Substitutions in a minibinder against an IPExxxVDY family protein

The target is an IPExxxVDY family protein from unclassified Bacteroides.

Target sequence: MILYLLTMPKKVHKLTEKEDYRFRLAGISSAENDYRLSWSLNQILGINLVRMDNLEIYHKRLDDKQTFSQFEYFDEETLLQYRLISNRSVNGYLLEEMTNLDYLLQISGDMDEGWLESLLEKINSIDGVILAFLIDPTTLKSRKKLLQ

Starting binder sequence: MSRAAREFLAAARRIYRSPDDPAEALARIRAMRRRLRAGGDGYREAFDRYARGGPSSAEYVLRILERKLERRLRRQ

Computed backbone of the complex, before any changes:
Amino acid sequence: MILYLLTMPKKVHKLTEKEDYRFRLAGISSAENDYRLSWSLNQILGINLVRMDNLEIYHKRLDDKQTFSQFEYFDEETLLQYRLISNRSVNGYLLEEMTNLDYLLQISGDMDEGWLESLLEKINSIDGVILAFLIDPTTLKSRKKLLQ
Amino acid sequence: MSRAAREFLAAARRIYRSPDDPAEALARIRAMRRRLRAGGDGYREAFDRYARGGPSSAEYVLRILERKLERRLRRQ
């Protein structure tokens, strides 16, 4: 807790901003569909992503909902929550800043940098994955969409 | 994401996906990596603003693609 608070910007101390720094985010470029990618991630990472109800986001300019598929898994041993989210819908993108990404992998919980580097190397070894890399969510205008 | 950062990712993906010959793609990725170090097109500066920390830099992206292409060459 204390170390986490020490990494936050000094001008900001709202509880909601404290929650913004509790997850790590990877962007994934892959032509595979969501079920195939989730299966590949389950195999290489030893997890069990399961399909959940779609994430629904109201989009003002479209005056319509955008829906994005998502899969989740909570690891009781490590206390990490995994969430795979499609960045594409039939009518737009979840992160409009990053239209080159097909999927987002959100991991919530306590993890170190070495573990995370190892995780990304495993993901990048998947034949159906072109590229996976970390995104700093504090640079995203759309990051509130990931807090649901 | 800025236009330059999007162009960087698109260019890297295009090289990786386009050729039948992994040796040619590898040479192109290595050339792109050399250009990144020289700073001529602003790609490092634009992309690294979105990707702070270890495995997230423009250099990391190109290194991963290099390793994937090297692996393909070893498997033939």

All structures and binding outcomes described here are computed predictions, not measurements.

Variant 1. L9T is predicted to bind the target less avidly than the starting design, which serves as the reference until a variant improves on it. Binder Leu9, in helix 1, rests against target Asn100 and Phe133. With threonine there, the binder cannot be placed on the target with confidence. A short, polar side chain is probably a poor partner for the phenylalanine ring. Leu9 stays.

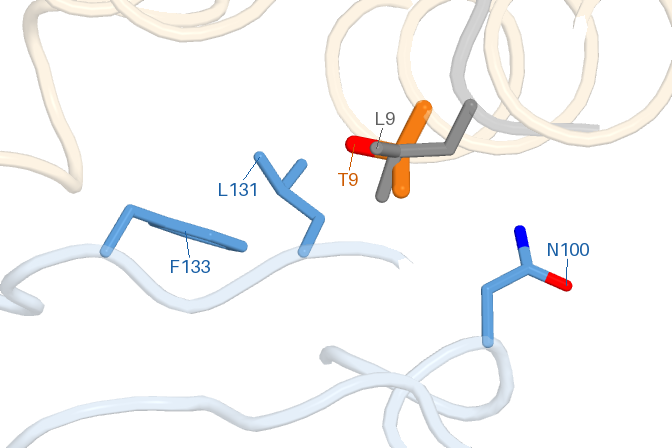
L9T beside target Asn100, Leu131 and Phe133, with the old side chain in gray, the new one in orange and target residues in blue. Throughout, dashed lines are the polar contacts of just the one model drawn; the text goes by what most predictions agree on, which may be fewer bonds.

Variant 2. For F47G with R75K, the predicted direction of binding is downward. Binder Phe47, in helix 3, lies against target Phe133, while binder Arg75, in helix 4, has no lasting contact. The variant gives no reliable bound structure. Removing the aromatic side chain is the likelier cause, especially as glycine also tends to destabilize helices, but the two effects are not separated. Neither substitution is kept.

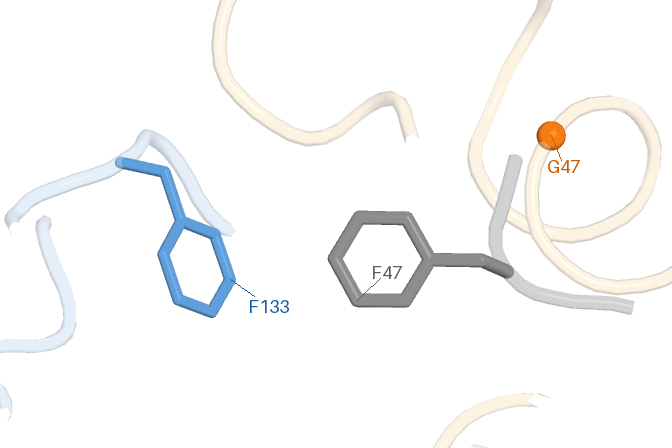
F47G near target Phe133, with the variant laid onto the earlier design's pose.

Variant 3. When F47S and G54N are introduced into the reference, modelled binding is weakened. Serine puts a small hydroxyl group in place of the ring that meets target Phe133, and binder Gly54 is a loop residue with no regular partner on the target. The binding geometry is again uncertain. Loss of the ring would account for both this result and the previous one, although the loop substitution may contribute. Both are dropped.

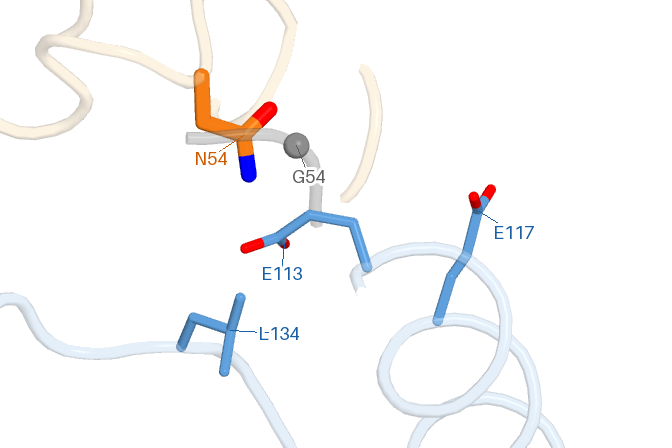
G54N with target Glu113, Glu117 and Leu134.

Variant 4. With R67K in place, the binder is expected to bind the target much as before. Neither arginine nor lysine at this helix 4 position holds a steady contact here, and the positive charge is conserved. Elsewhere, binder Arg13 stops packing against target Ser29, at no evident cost. The reference keeps Arg67.

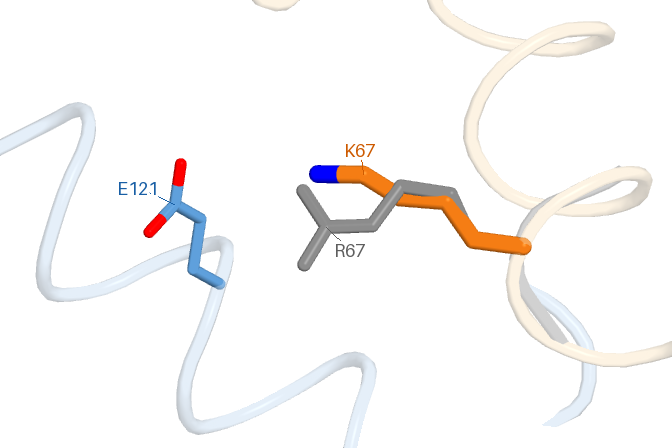
R67K and target Glu121.

Variant 5. The I64V substitution seems to help predicted binding. Binder Ile64, in helix 4, sits against target Asn124 and Leu131, and valine keeps the same partners. Both side chains are hydrophobic and beta-branched, but valine is one carbon smaller. It may let the helix settle more comfortably, though the contacts alone do not explain the gain. I64V is carried forward as the new reference.

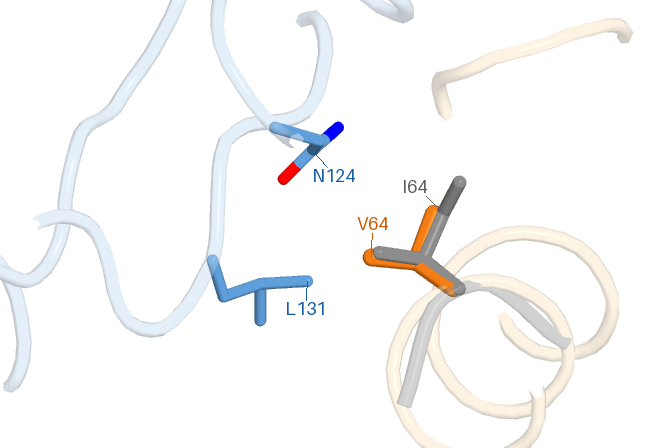
I64V beside target Asn124 and Leu131.

Variant 6. The K68M variant is predicted to bind far less avidly than the reference. Binder Lys68, in helix 4, hydrogen-bonds to the backbone of target Asn124 and Val129 and leans on target Ile130. Methionine has a similar reach but cannot donate hydrogen bonds to backbone carbonyls, and no dependable complex emerges. This suggests that the amino group matters more than the hydrocarbon stem. Lys68 stays.

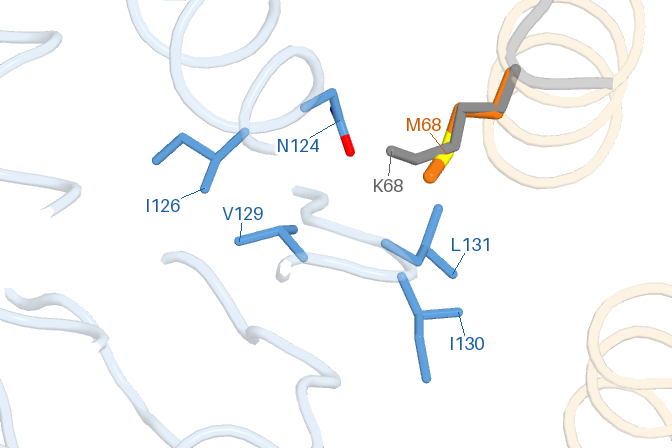
K68M laid onto the earlier design's pose, near target Asn124, Val129 and Ile130.

Variant 7. For P55A, computed binding shows no clear shift in either direction. Binder Pro55, in a loop, touches target Glu117 and Leu134 and shares a main-chain hydrogen bond with the latter. Alanine only grazes Glu117, and binder Lys68 also loses its packing against target Ile130. These contacts apparently add little. The reference is unchanged.

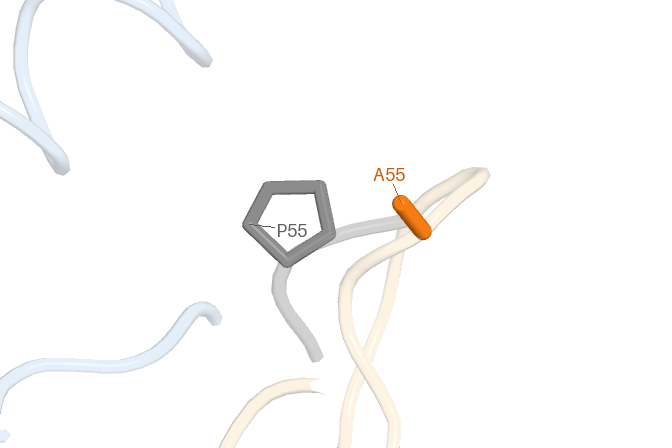
P55A, with the old binder laid onto the new pose and no target residue close enough to draw.

Variant 8. When K68R is introduced into the reference, predicted binding is greatly weakened. Arginine preserves the charge, yet the variant has no trustworthy placement on the target. Charge alone therefore seems insufficient. The backbone of target Asn124 and Val129 may accept the compact amino group of lysine but not the broad, flat guanidinium of arginine. The substitution is set aside.

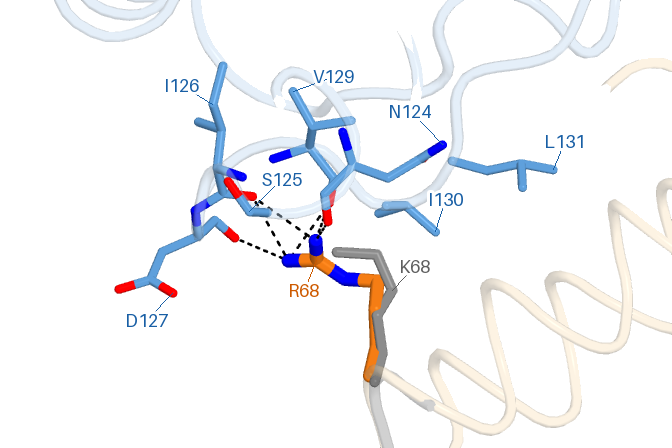
K68R among target residues including Asn124, Asp127, Val129 and Ile130.

Variant 9. Once R17Q is made, the binder is predicted to hold the target more tightly. Binder Arg17, in helix 1, lies against target Ile130, which glutamine only brushes. Binder Arg13 also loses its hydrogen bond to target Ser29, and binder Lys68 its packing against Ile130. These losses do not explain a gain, though removing a charge beside a hydrophobic side chain could be favorable. R17Q joins I64V in the reference.

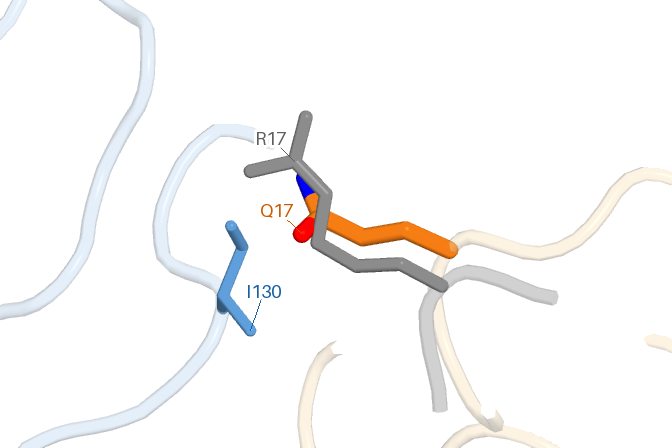
R17Q next to target Ile130.

Variant 10. The P55H substitution appears to hurt modelled binding. Histidine keeps the proline's packing against target Glu117, Leu120 and Leu134, along with the main-chain hydrogen bond to Leu134. Farther away, binder Arg13 comes close to the like charge of target Arg88, and binder Tyr50 trades target Met98 for Thr139. Since the loop contacts persist, the cost may come from these distant shifts. Pro55 is retained.

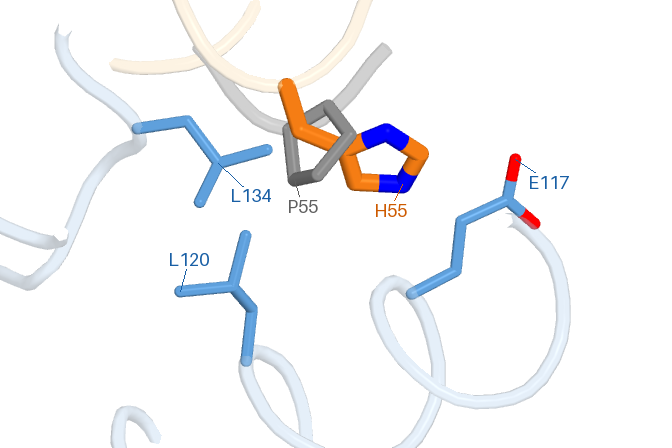
P55H with target Glu117, Leu120 and Leu134.

Variant 11. The Q17I variant is expected to bind about as well as the reference. Isoleucine makes fuller contact with target Ile130 than glutamine does. Meanwhile, binder Arg13 swaps its hydrogen bond from the target Asn100 backbone to Ser29, binder Met1 loses its main-chain bond to target Glu97, and binder Arg52 approaches the similarly charged target Arg24. Gains and losses may cancel. Gln17 stays.

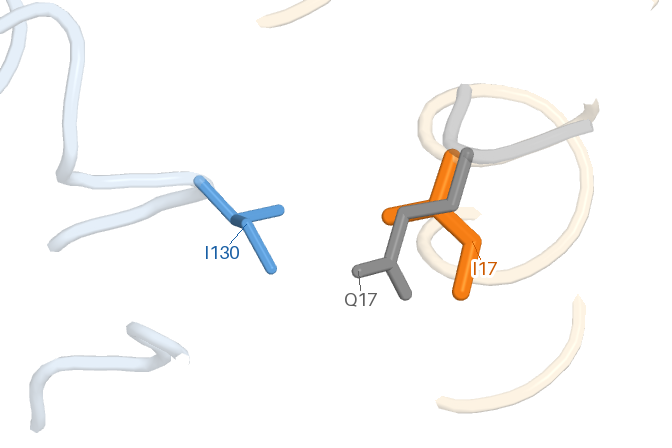
Q17I next to target Ile130.

Variant 12. For R13I with F47R, the predicted direction of binding is steeply downward. Binder Arg13, in helix 1, bonds to the target Asn100 backbone and rests on Ile130, whereas isoleucine only skims target Ser29 and Ile130. Arginine at binder position 47 gives up the contact with target Phe133. Binder Met1 also loses its bond to target Glu97, and binder Tyr50 its contacts with target Met98 and Asp136. Variants 2 and 3 cast suspicion on the loss of Phe47, but none of the three isolates it. The pair is not kept.

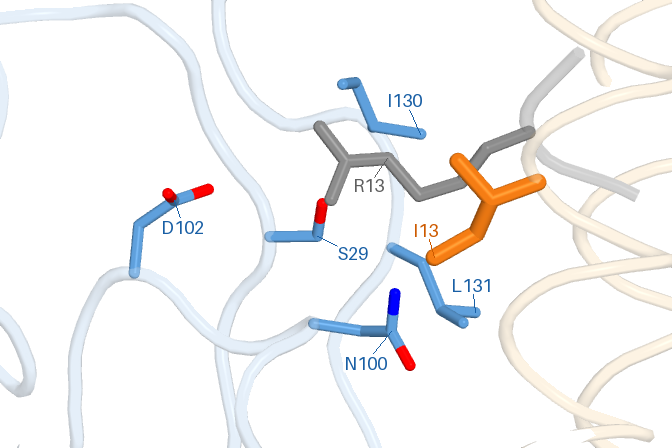
R13I among target residues including Ser29, Asn100 and Ile130.

Variant 13. When Y60M is introduced into the reference, computed binding is weakened. Binder Tyr60, in helix 4, hydrogen-bonds to target Asn124. Methionine lacks both hydroxyl and ring, and finds no stable partner. Binder Lys68 regains its packing against target Ile130 and binder Arg75 pairs with target Asp127, while binder Arg52 nears target Arg24. The added contacts apparently do not make up for the tyrosine, which stays.

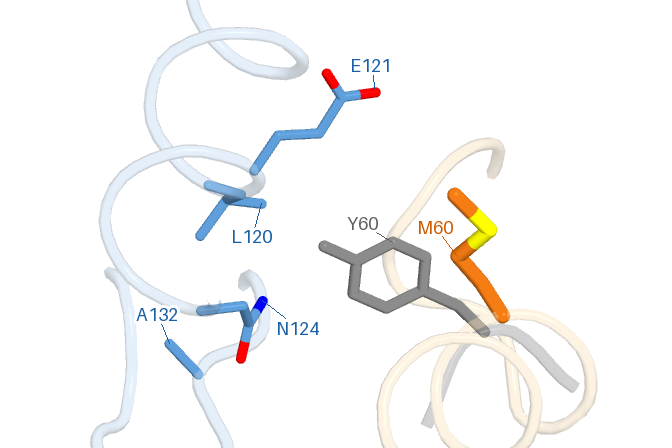
Y60M with target Leu120, Glu121, Asn124 and Ala132.

Variant 14. With Y16L in place, the binder is predicted to hold the target more loosely. Both tyrosine and leucine at this helix 1 position meet target Ile130, and binder Arg13 gains a hydrogen bond to target Ser29. The contacts thus offer no clear cause. The broad aromatic ring may simply cover the isoleucine better. The reference keeps Tyr16.

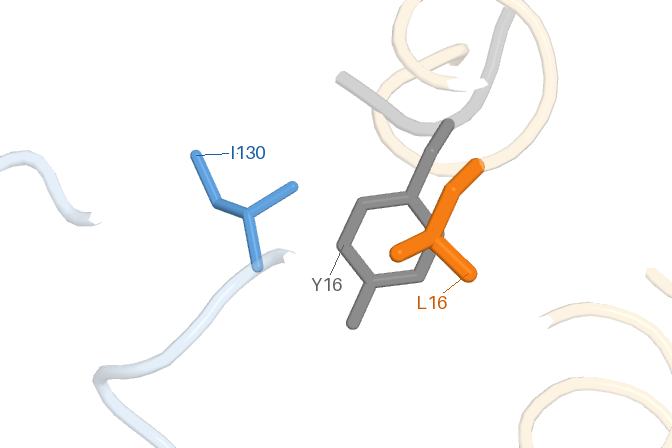
Y16L beside target Ile130.

Variant 15. The K68T substitution seems to hurt predicted binding severely. Threonine makes only glancing contact with target Ile130 and is probably too short to reach the backbone of target Asn124 and Val129, where the lysine's hydrogen bonds are lost. Binder Met1 loses its bond to target Glu97, and binder Arg13 nears target Arg88. New packing of Arg13 against target Asn100 and a salt bridge from binder Arg75 to target Asp127 do not appear to compensate. Lys68 stays.

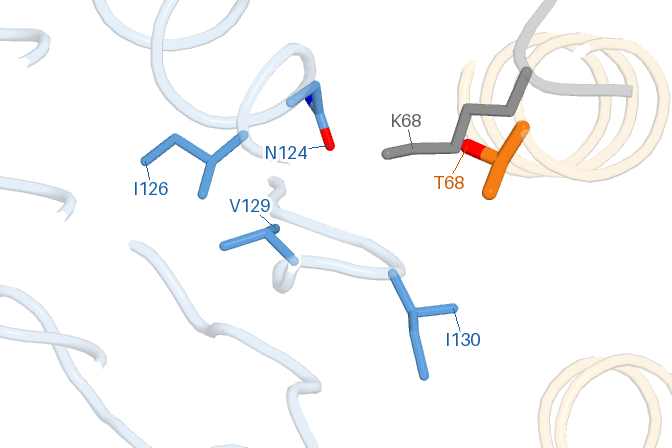
K68T with target Asn124, Ile126, Val129 and Ile130.

Variant 16. The S56K variant is expected to bind less avidly than the reference. Binder Ser56, in the loop before helix 4, tucks against target Leu134, while lysine makes no consistent contact. A small side chain may fit beside that leucine where a long, charged one prefers solvent. Ser56 is retained.

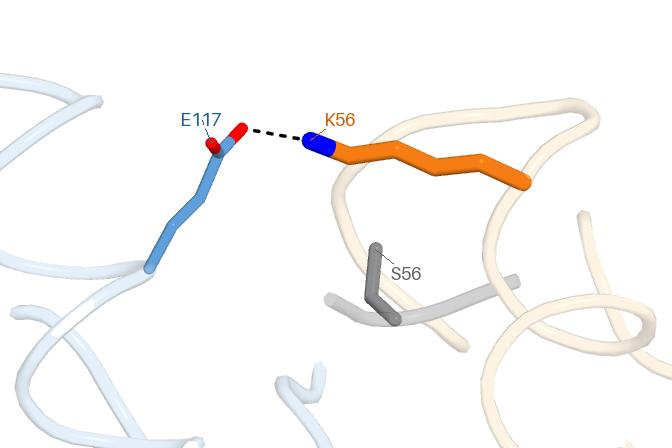
S56K near target Glu117, with the old binder laid onto the new pose.

Variant 17. For Y50L with K68S, modelled binding moves sharply downward. In the reference, binder Tyr50 in helix 3 lies against target Met98 and shares a main-chain hydrogen bond with target Asp136, while binder Lys68 engages target Asn124 and Val129. The variant yields no credible bound arrangement. Judging from the other substitutions at position 68, losing lysine could be enough, so the effect of Y50L remains unknown. Both are dropped.

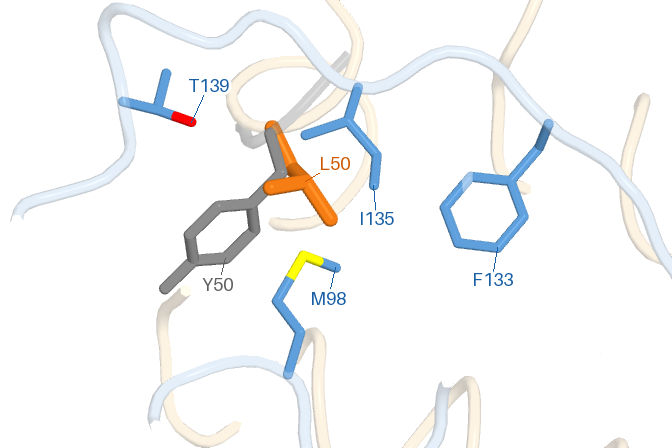
Y50L with target Met98, Phe133, Ile135 and Thr139.

Variant 18. When R6D and R13I are introduced into the reference, predicted binding is improved. Binder Arg6, in helix 1, hardly reaches target Asn100. Aspartate nestles against target Met98 and Thr99 and hydrogen-bonds to the backbone and side chains of Thr99 and Asn100, while its own backbone also bonds to Asn100. A short carboxylate is well suited to accepting hydrogen bonds from such a loop. Binder Ile13 keeps the packing against target Ile130 but gives up the arginine's bond to Asn100. Binder Leu9 and Tyr50 gain target Leu101 and Leu140, respectively, as binder Met1 releases target Glu97 and Met98. The aspartate network is a plausible source of the gain, but neither substitution is tested alone. Both enter the reference.

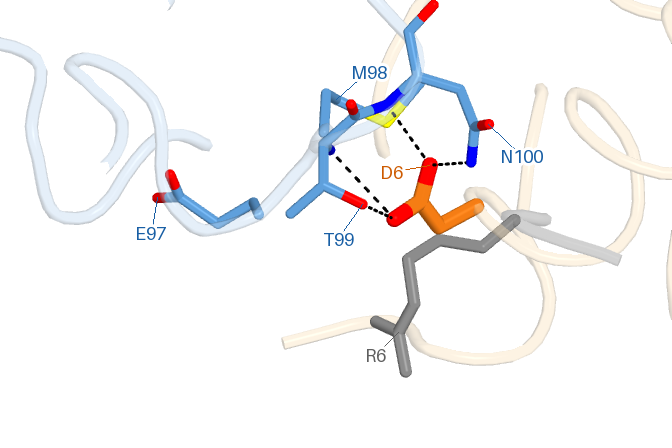
R6D beside target Glu97, Met98, Thr99 and Asn100.

Variant 19. Once L9V is made, the binder is expected to bind much as before. Valine retains target Asn100 and Phe133 and exchanges Leu101 for Met98. Binder Pro55 and Ser56 pick up target Glu117 and Leu134, respectively, while binder Gln17 and Tyr60 lose their packing against target Ile130 and Phe133. Valine resembles threonine in shape, so the decline in variant 1 may reflect polarity more than size, although the reference has since changed. Leu9 stays.

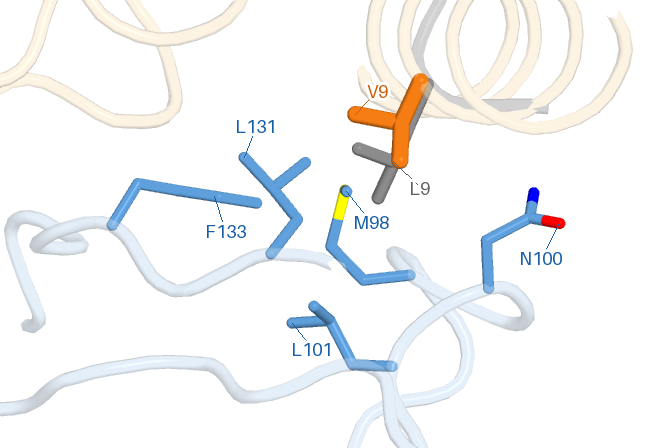
L9V among target residues including Met98, Asn100, Leu101 and Phe133.

The best design overall is variant 18, which carries R6D, R13I, R17Q and I64V. It is predicted to bind far better than the starting design, and its interface is modelled with confidence.

Final binder sequence: MSRAADEFLAAAIRIYQSPDDPAEALARIRAMRRRLRAGGDGYREAFDRYARGGPSSAEYVLRVLERKLERRLRRQ

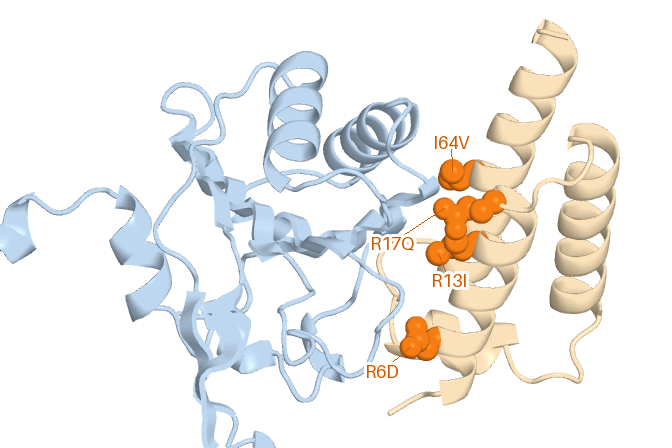
The whole final complex, with the target in pale blue, the binder in pale orange and side chains that differ from the start as orange spheres.

The predictions favor a binder that covers the hydrophobic strand residues Ile130, Leu131 and Phe133 of the target and makes hydrogen bonds on either side. Binder Leu9, Phe47, Tyr60 and Val61 surround target Phe133. Binder Val61, Val64 and Leu65 cover target Leu131, and binder Ile13, Tyr16 and Gln17 meet target Ile130. Within this patch, position 9 accepts leucine or valine, position 16 prefers tyrosine to leucine, and position 64 prefers valine to isoleucine. Position 17 does best with an uncharged residue, either glutamine or isoleucine. Phenylalanine looks worth keeping at position 47, though that evidence comes only from paired substitutions.

Among the polar contacts, the clearest predicted requirement is binder Lys68, bonded to the backbone of target Asn124 and Val129. Binder Tyr60 supports it by also bonding to Asn124. On the other side, binder Asp6, favored in combination with Ile13, engages the target loop at Thr99 and Asn100. The predictions argue against replacing Lys68, even with arginine, and against threonine at binder position 9, histidine at 55, lysine at 56 and methionine at 60.